Engineer: Let's start with the sequences. What is the target, and what is the starting binder?

Analyst: The target is an acyl carrier protein from an uncultured Acetatifactor species, and the binder is an antibody Fv. Acyl carrier proteins shuttle growing acyl chains between enzymes.

Target sequence: MKADDVCSKVIEILDAYMEGVEWDSIGHDAGLAEQGMDSMTFIQVVVDIEAQFDIEIPDEYLLAEKMGTIGRIVDVVCGLLDGSI

Starting Fv, heavy chain (HC) then light chain (LC): VH: EVQLLESGGGVVQPGGSLRLSCAASGFTFRRYIMNWVRQAPGRGLEWVSAIFGAGAFIYYADSVKGRFTISRDNSKNTLYLQMNSLRAEDTAVYYCAKNEVLESGGYYHLTIAYWGQGTLVTVSS VL: DIVMTQSPLSLPVTPGEPASISCRSSQSLLRGKRFNYLDWYLQKPGQSPQLLIYLASSRASGVPDRFSGSGSGTDFTLKISRVEAEDVGVYYCMQNLQFPFTFGQGTRLEIK

Computed backbone of the complex, before any changes:
Amino acid sequence: MKADDVCSKVIEILDAYMEGVEWDSIGHDAGLAEQGMDSMTFIQVVVDIEAQFDIEIPDEYLLAEKMGTIGRIVDVVCGLLDGSI
Amino acid sequence: EVQLLESGGGVVQPGGSLRLSCAASGFTFRRYIMNWVRQAPGRGLEWVSAIFGAGAFIYYADSVKGRFTISRDNSKNTLYLQMNSLRAEDTAVYYCAKNEVLESGGYYHLTIAYWGQGTLVTVSS
Amino acid sequence: DIVMTQSPLSLPVTPGEPASISCRSSQSLLRGKRFNYLDWYLQKPGQSPQLLIYLASSRASGVPDRFSGSGSGTDFTLKISRVEAEDVGVYYCMQNLQFPFTFGQGTRLEIK
């Protein structure tokens, strides 16, 4: 799956759980916590990502420094899909 | 088939300690959030604590924070609750509970879906 | 903490008649403009709780269609279209929007 396709799906998932975010206007390095993502929203996003991509995200990646931005989430998903991580 | 079997309940004096266990089977234990929920006699349900797959994320109700420790051993498919500094108000049936991933409207959600039979903890002077 | 308030606390019903249970939260359970993080459980006498409804209105697997959930935001309702003897027990709503998860005080449904 191409990185652009992964990114589009990740944003679609984020939009389902978050309100008031202008996805076209925020950078992929912008903090999602700053955009209103709390721990429960993060958990629900992770579960939906795992189901949608048929992957298992290791617990060591479930941190803001690892998955706290669109870009980092996409990198983790792509890495799991291609087996590099 | 999901099975959750609690053990370790008993009678203890105030200030004492107990360790509860929950043996899990019928699912890939390490993948699921596990919870403890309690019910005092003649009272309603109170969520106590949750722990994620490898144990990186742990949450407690304020009523038990600092006294109870949730843990899991994924190699033994076992959830634990270490209860210290027990008080009379901790008297309850303690349930082991498993989250499930359920679909609604094309999206996936977490809900507590499976419960064990419970184990009784009595704290009396 | 989100406070969950149920009414009535005791609900005697005649078999075959409808029943309705109200649950109110101290703040909105609607997240993402789509999802109400409200679940319903039944605890039959001597048993552990069982999931009935999740996300306010979705029936869990194996739950008869005489059970239905509705509501949004802060006000939610569980309805039983025709009460049967096996429906006796205590009904709880629970929010799973944020930690700590919290339950209503319970509604005891009894056959009169």

Residues are numbered sequentially along each chain, not by an antibody scheme. Binder residues always carry HC or LC; those without a chain label belong to the target.

Engineer: What does the site look like?

Analyst: It is mostly helical, with a greasy patch around Met40, Ile43 and Val47 and many acidic residues, among them Asp15, Asp38, Asp48, Glu50, Glu56 and Asp59. In the starting model, HC Arg30 and HC Arg31 form salt bridges with Glu56, the second heavy-chain loop (CDR-H2) lies near Ile43, Asp59 and Leu62, and CDR-H3 runs along Ala16, Tyr17, Gln44 and Val47. The light chain covers Tyr17, Asp38 and Met40. Structures and outcomes here are all computed, none measured, so whether any of these designs really binds is unknown.

Engineer: Each round changes the parent sequence, meaning the best so far. The first swap is LC Leu97 to Val, in CDR-L3. What happens?

Analyst: LC Leu97 only grazes Met40. Computed binding stays about level, so the parent sequence is unchanged. LC Val97 grazes Met40 in the same way, which fits one modest greasy side chain replacing another at the edge of the contact.

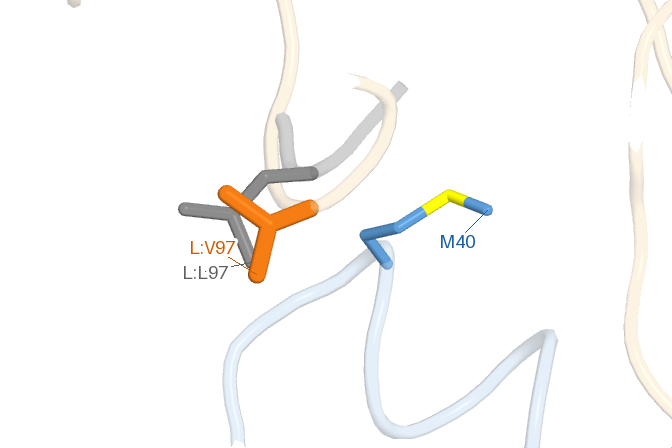
LC Leu97 to Val beside target Met40, with the old side chain in gray, the new one in orange and the target in blue. These views use one predicted model apiece and draw its polar contacts as dashes; the text counts only contacts that most of the models share.

Engineer: Next is HC Leu110 to Gly, in CDR-H3.

Analyst: HC Leu110 packs against Ile43 and Val47, and its backbone hydrogen-bonds to Gln44. With glycine, the modelled interaction gets much weaker, and the parent sequence stays. The model doesn't settle on a reliable placement, so there are no new contacts to read. Glycine has no side chain to fill that greasy spot, which is probably part of the cost.

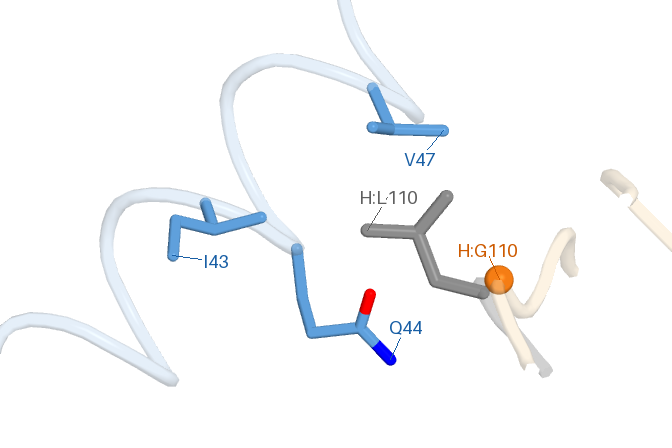
HC Leu110 to Gly, laid onto the earlier design's pose, with target Ile43, Gln44 and Val47.

Engineer: HC Gly53 to Ala, in CDR-H2, adds a single methyl group.

Analyst: HC Gly53 makes only slight contact with Asp59. The variant comes out far behind in the prediction, and the parent sequence stays. Again the placement is unreliable, and the contacts don't explain so large a drop.

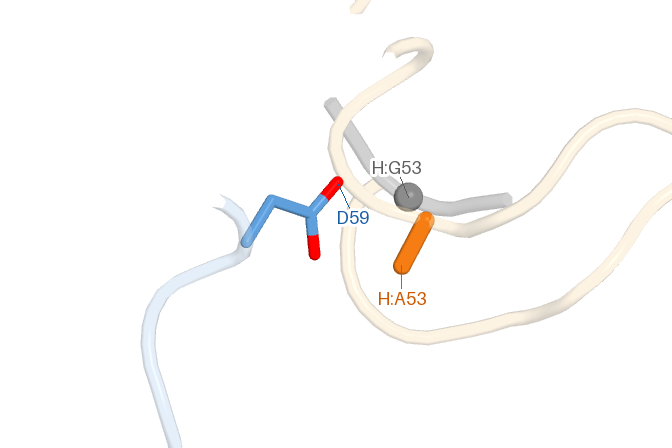
HC Gly53 to Ala, laid onto the earlier design's pose, with target Asp59.

Engineer: Back to HC Leu110, this time to Asp. The parent still has the leucine on Ile43 and Val47, with the backbone bond to Gln44.

Analyst: Computed binding goes down, and the swap is dropped. No dependable placement emerges here either. A likely reason is that aspartate puts a negative charge where the leucine had greasy neighbors.

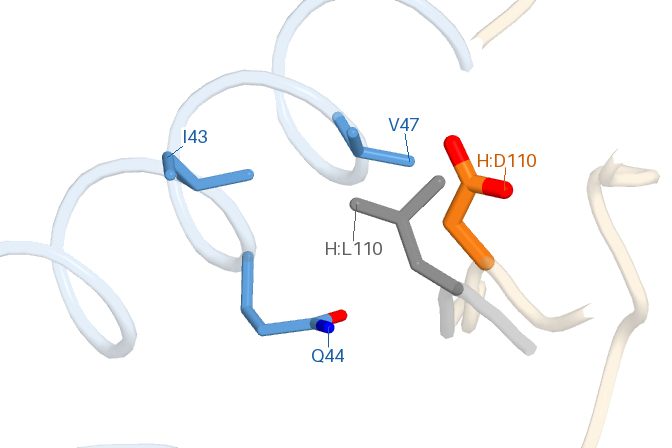
HC Leu110 to Asp, with target Ile43, Gln44 and Val47.

Engineer: And HC Gly53 to Lys? That is a far bigger side chain at the glycine near Asp59.

Analyst: This one comes out far ahead in the prediction, so HC Lys53 joins the parent sequence. The lysine forms a salt bridge with Glu50, its side chain hydrogen-bonds to the backbone of Ile57, and it packs on Asp59 and Leu62. Nearby, HC Ala56 gains contacts with Asp59 and Leu62, while HC Phe57 loses its packing on Leu62. The likely gain is a positive charge placed among acidic residues.

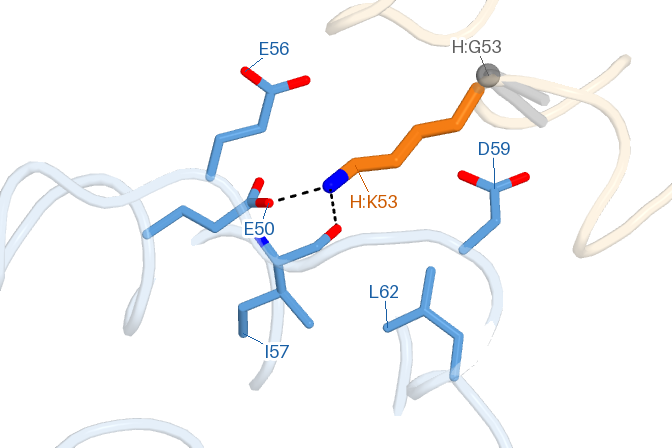
HC Gly53 to Lys, with target Glu50, Glu56, Ile57, Asp59 and Leu62.

Engineer: The next round combines three swaps: HC Arg31 to Asn in CDR-H1, LC Lys33 to Arg in CDR-L1 and LC Phe101 to Leu in CDR-L3.

Analyst: In the parent, HC Arg31 has its salt bridge with Glu56, LC Lys33 packs on Glu19 and LC Phe101 packs on Met40. Together the swaps make the modelled interaction much weaker, and none is kept. HC Asn31 merely grazes Glu56, and LC Leu101 has no steady contact. LC Arg33 does gain a salt bridge with Asp15, but HC Lys53 loses its bond to Ile57. Losing the charge pair at Glu56 may matter, though the round can't separate the three.

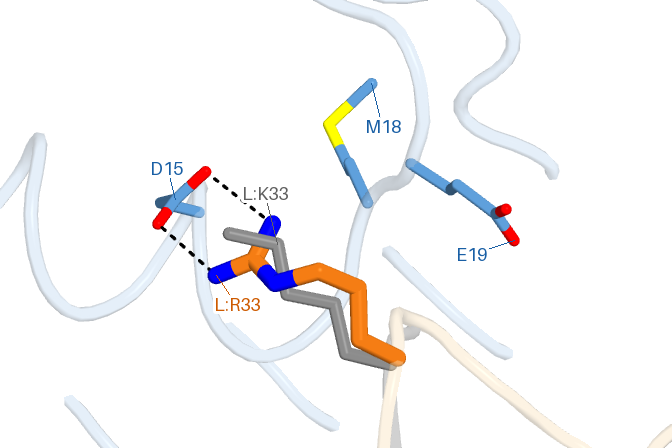
LC Lys33 to Arg, with target Asp15, Met18 and Glu19.

Engineer: HC Leu110 again, now to Thr.

Analyst: In this parent, HC Leu110 packs on Gln44 and Val47 and keeps its backbone bond to Gln44. With threonine, computed binding goes up, and HC Thr110 is carried forward. It holds the backbone bond and the Val47 packing. Around it, HC Phe57 regains Leu62, while HC Tyr107 loses Ile13. Threonine is compact and uncharged yet still has a side chain, which may be why it succeeds where glycine and aspartate don't.

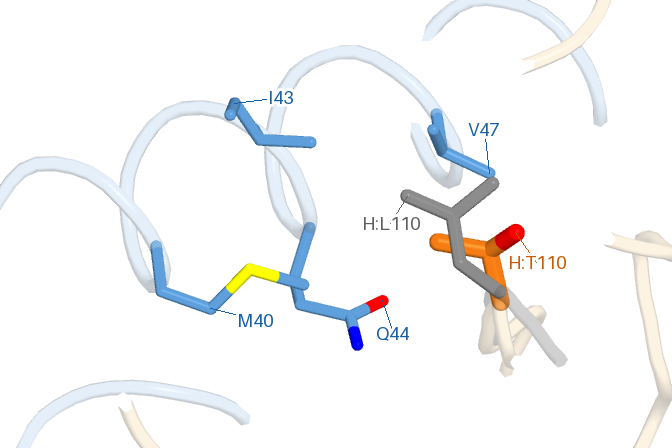
HC Leu110 to Thr, with target Met40, Ile43, Gln44 and Val47.

Engineer: What about HC Phe52 to Thr, in CDR-H2?

Analyst: HC Phe52 packs on Ile43 and Val47. The variant falls behind in the prediction, so the phenylalanine stays. HC Thr52 still reaches Ile43 but not Val47, and HC Ala56 and HC Phe57 each lose a contact. The smaller side chain probably covers less of the greasy patch.

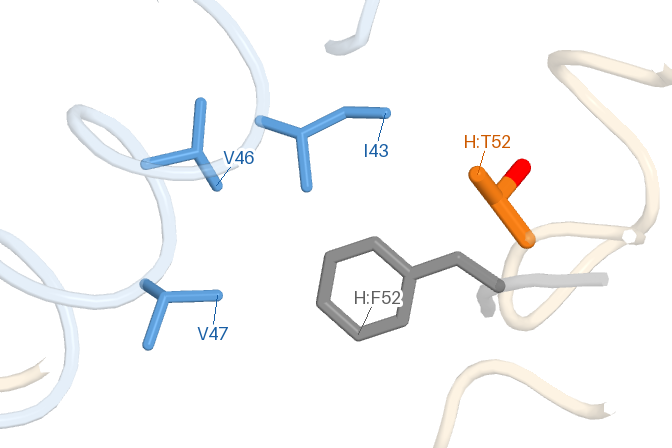
HC Phe52 to Thr, with target Ile43, Val46 and Val47.

Engineer: Another triple: HC Arg30 to Ser in CDR-H1, HC Tyr107 to Ile in CDR-H3 and LC Leu97 to Arg in CDR-L3.

Analyst: HC Arg30 has a salt bridge with Glu56, HC Tyr107 packs on Ala16 and Asp48, and LC Leu97 grazes Met40. The combination is much weaker in the model, and the parent sequence stands. HC Ser30 has no steady contact, HC Ile107 shifts to Tyr17, and LC Arg97 only grazes Asp38 and Met40. The lost charge pair is a plausible contributor, but the blame can't be divided.

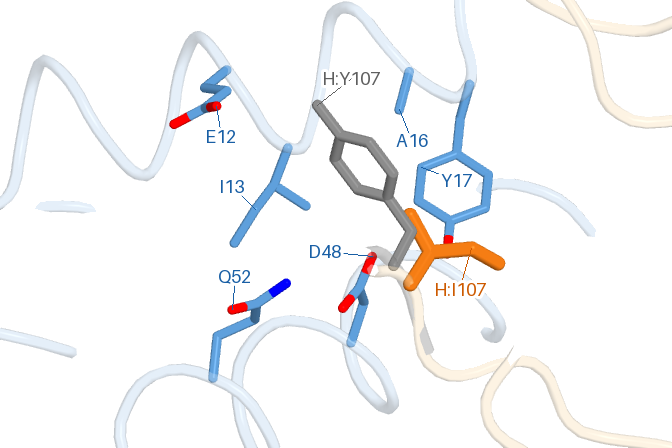
HC Tyr107 to Ile, with target Glu12, Ile13, Ala16, Tyr17, Asp48 and Gln52.

Engineer: LC Arg31 to Leu, in CDR-L1, removes a charge.

Analyst: LC Arg31 has a salt bridge with Asp38 and a hydrogen bond to Thr41. Even so, the prediction barely moves, and the arginine stays by default. LC Leu31 packs on Tyr17 instead, and that greasy contact may offset the lost polar ones.

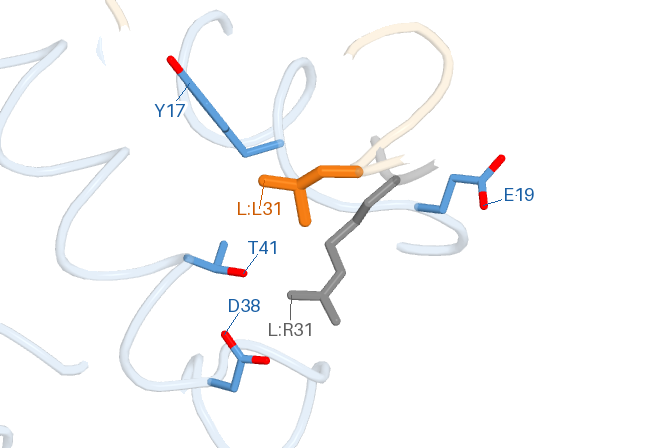
LC Arg31 to Leu, with target Tyr17, Glu19, Asp38 and Thr41.

Engineer: Three heavy-chain swaps now: HC Ile33 to Asn in CDR-H1, with HC Ala56 to Asn and HC Phe57 to Val in CDR-H2.

Analyst: HC Ile33 grazes Ile43. HC Ala56 makes a backbone hydrogen bond to Asp59 and packs on Asp59 and Leu62, while HC Phe57 packs on Phe42, Ile43 and Leu62. The trio lands far behind in the prediction and is dropped. HC Asn56 turns to Leu62 and Leu63, HC Val57 has no steady contact, and HC Asn33 still only grazes Ile43. Losing the large aromatic ring at HC 57 is a reasonable suspect, not an isolated cause.

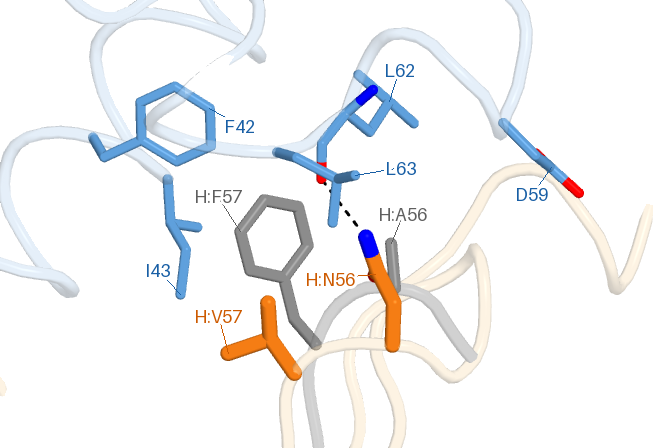
HC Ala56 to Asn and HC Phe57 to Val, with target Phe42, Ile43, Asp59, Leu62 and Leu63.

Engineer: LC Gly32 to Asp, in CDR-L1?

Analyst: LC Gly32 lies close to the stretch from Ala16 to Glu19 without firm contacts. The swap weakens the modelled interaction and isn't kept. LC Asp32 gains packing on Ala16 and a backbone bond to Glu19, but it sits near Asp15, and LC Arg31 loses its salt bridge with Asp38. Repulsion between like charges is the likely problem.

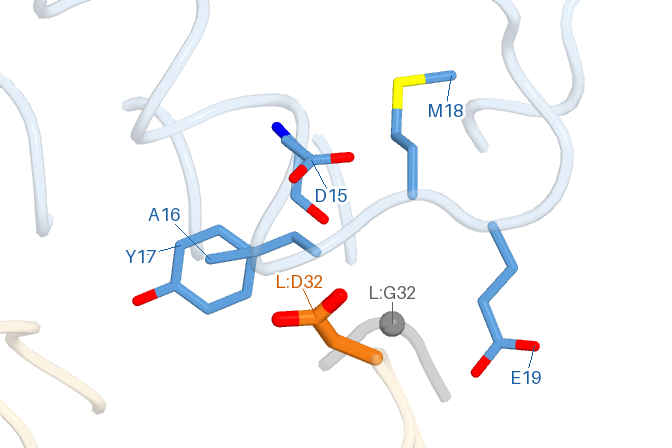
LC Gly32 to Asp, with target Asp15, Ala16, Tyr17, Met18 and Glu19.

Engineer: LC Phe99 to Ile, in CDR-L3.

Analyst: LC Phe99 packs on Met40 and Ile43. Computed binding is essentially unchanged, so the phenylalanine remains. LC Ile99 keeps Met40 but drops Ile43; it is still greasy, which may be enough here.

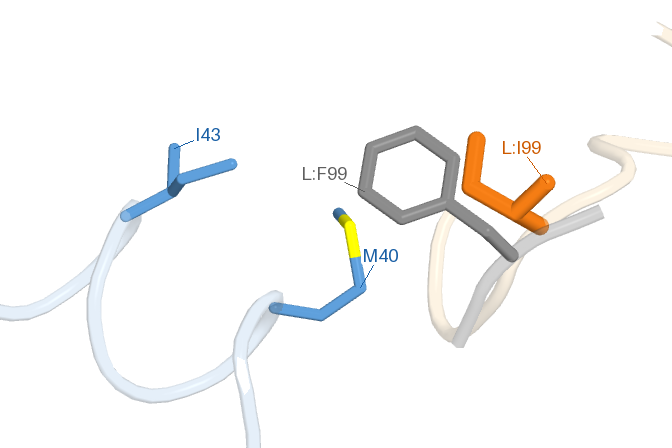
LC Phe99 to Ile, with target Met40 and Ile43.

Engineer: Then a round with HC Ala56 to Thr, HC Tyr107 to His and LC Leu97 to Val.

Analyst: HC Ala56 has its backbone bond to Asp59 and packing on Asp59 and Leu62; HC Tyr107 packs on Ala16 and Asp48; LC Leu97 grazes Met40. Together they come out ahead in the prediction, and all three enter the parent sequence. HC Thr56 hydrogen-bonds to Asp59 and keeps the packing. HC His107 hydrogen-bonds to Asp48 and packs on Glu12, Ile13, Ala16 and Asp48. The added polar contacts with acidic residues may help, but HC 56 and HC 107 can't be credited separately. LC Val97 made no real difference alone in the starting design.

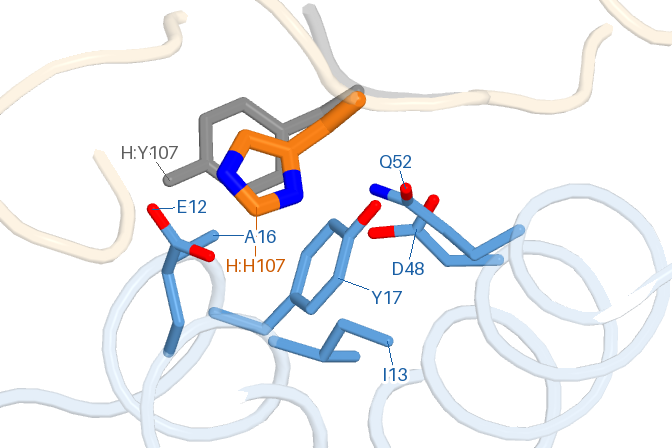
HC Tyr107 to His, with target Glu12, Ile13, Ala16, Tyr17, Asp48 and Gln52.

Engineer: HC Tyr108 to Phe, in CDR-H3, removes just a hydroxyl.

Analyst: HC Tyr108 packs on Asp48, Ala51 and Gln52, and its backbone bonds to Tyr17 and Asp48. The prediction shows no meaningful change, and the tyrosine stays. HC Phe108 keeps every one of those contacts, so the ring and backbone seem to do the work.

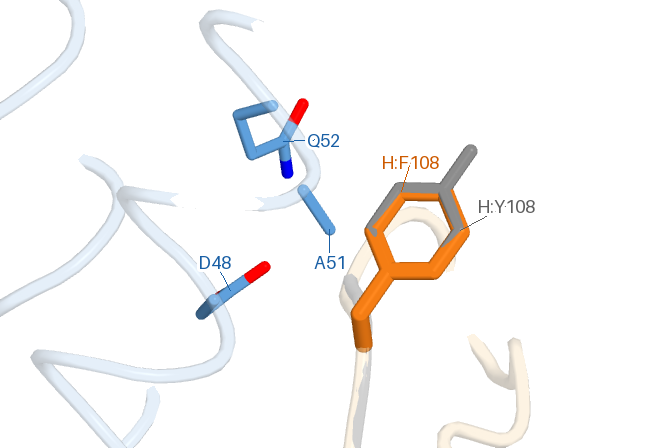
HC Tyr108 to Phe, with target Asp48, Ala51 and Gln52.

Engineer: And LC Asn96 to His, in CDR-L3?

Analyst: LC Asn96 just grazes Met40. The two versions are nearly level in computed binding, so the asparagine stays. LC His96 grazes Met40 too. HC Thr56 loses its packing in this model, and the contacts don't show why that costs so little.

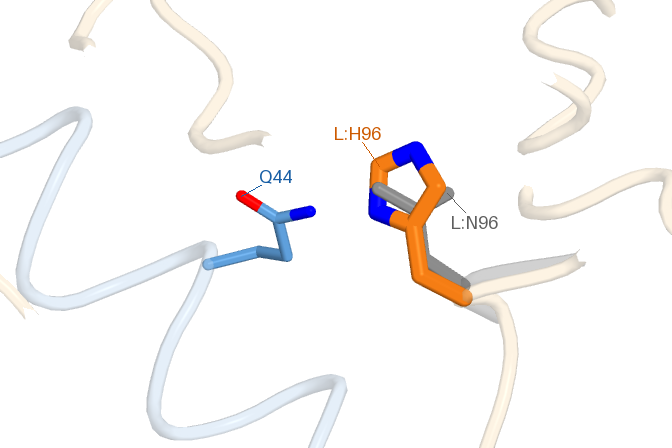
LC Asn96 to His, with target Gln44.

Engineer: So which sequence is the overall best?

Analyst: The parent sequence as it now stands, predicted to bind far better than the start. It carries HC Lys53, HC Thr56, HC His107, HC Thr110 and LC Val97.

Final Fv, heavy chain then light chain: VH: EVQLLESGGGVVQPGGSLRLSCAASGFTFRRYIMNWVRQAPGRGLEWVSAIFKAGTFIYYADSVKGRFTISRDNSKNTLYLQMNSLRAEDTAVYYCAKNEVLESGGHYHTTIAYWGQGTLVTVSS VL: DIVMTQSPLSLPVTPGEPASISCRSSQSLLRGKRFNYLDWYLQKPGQSPQLLIYLASSRASGVPDRFSGSGSGTDFTLKISRVEAEDVGVYYCMQNVQFPFTFGQGTRLEIK

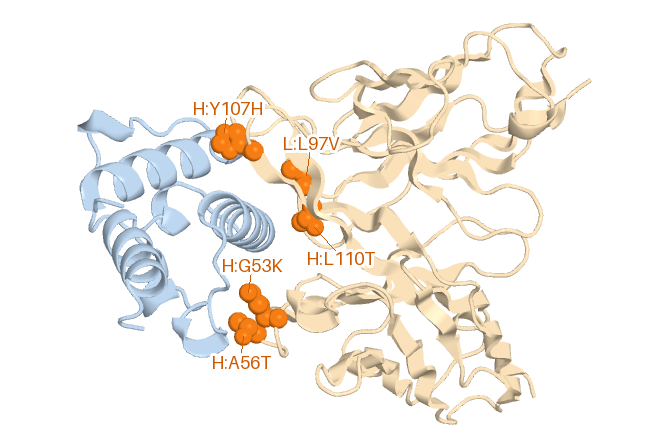
The whole final complex, with the target in pale blue, the binder in pale orange and the side chains that differ from the start as orange spheres.

Engineer: What does this target want from a binder?

Analyst: The predictions favor positive charge facing its acidic residues. The clearest case is HC 53, where a long, positive lysine reaches Glu50, while alanine does badly. HC Arg30 and HC Arg31 both pair with Glu56 and look worth keeping, though each was replaced only alongside other swaps.

The greasy patch favors a large aromatic at HC 52, and probably at HC 57, where the evidence is mixed with other changes. HC 110 favors a compact, uncharged side chain: threonine beats leucine, while glycine and aspartate fall behind leucine. HC 108 needs its ring more than its hydroxyl. Threonine at HC 56 and histidine at HC 107 are favored as a pair, through Asp59 and Asp48.

The light chain is more forgiving. LC 99 accepts phenylalanine or isoleucine, LC 97 leucine or valine, LC 96 asparagine or histidine, and LC 31 arginine or leucine. The thing to avoid is new negative charge: aspartate loses ground at both HC 110 and LC 32.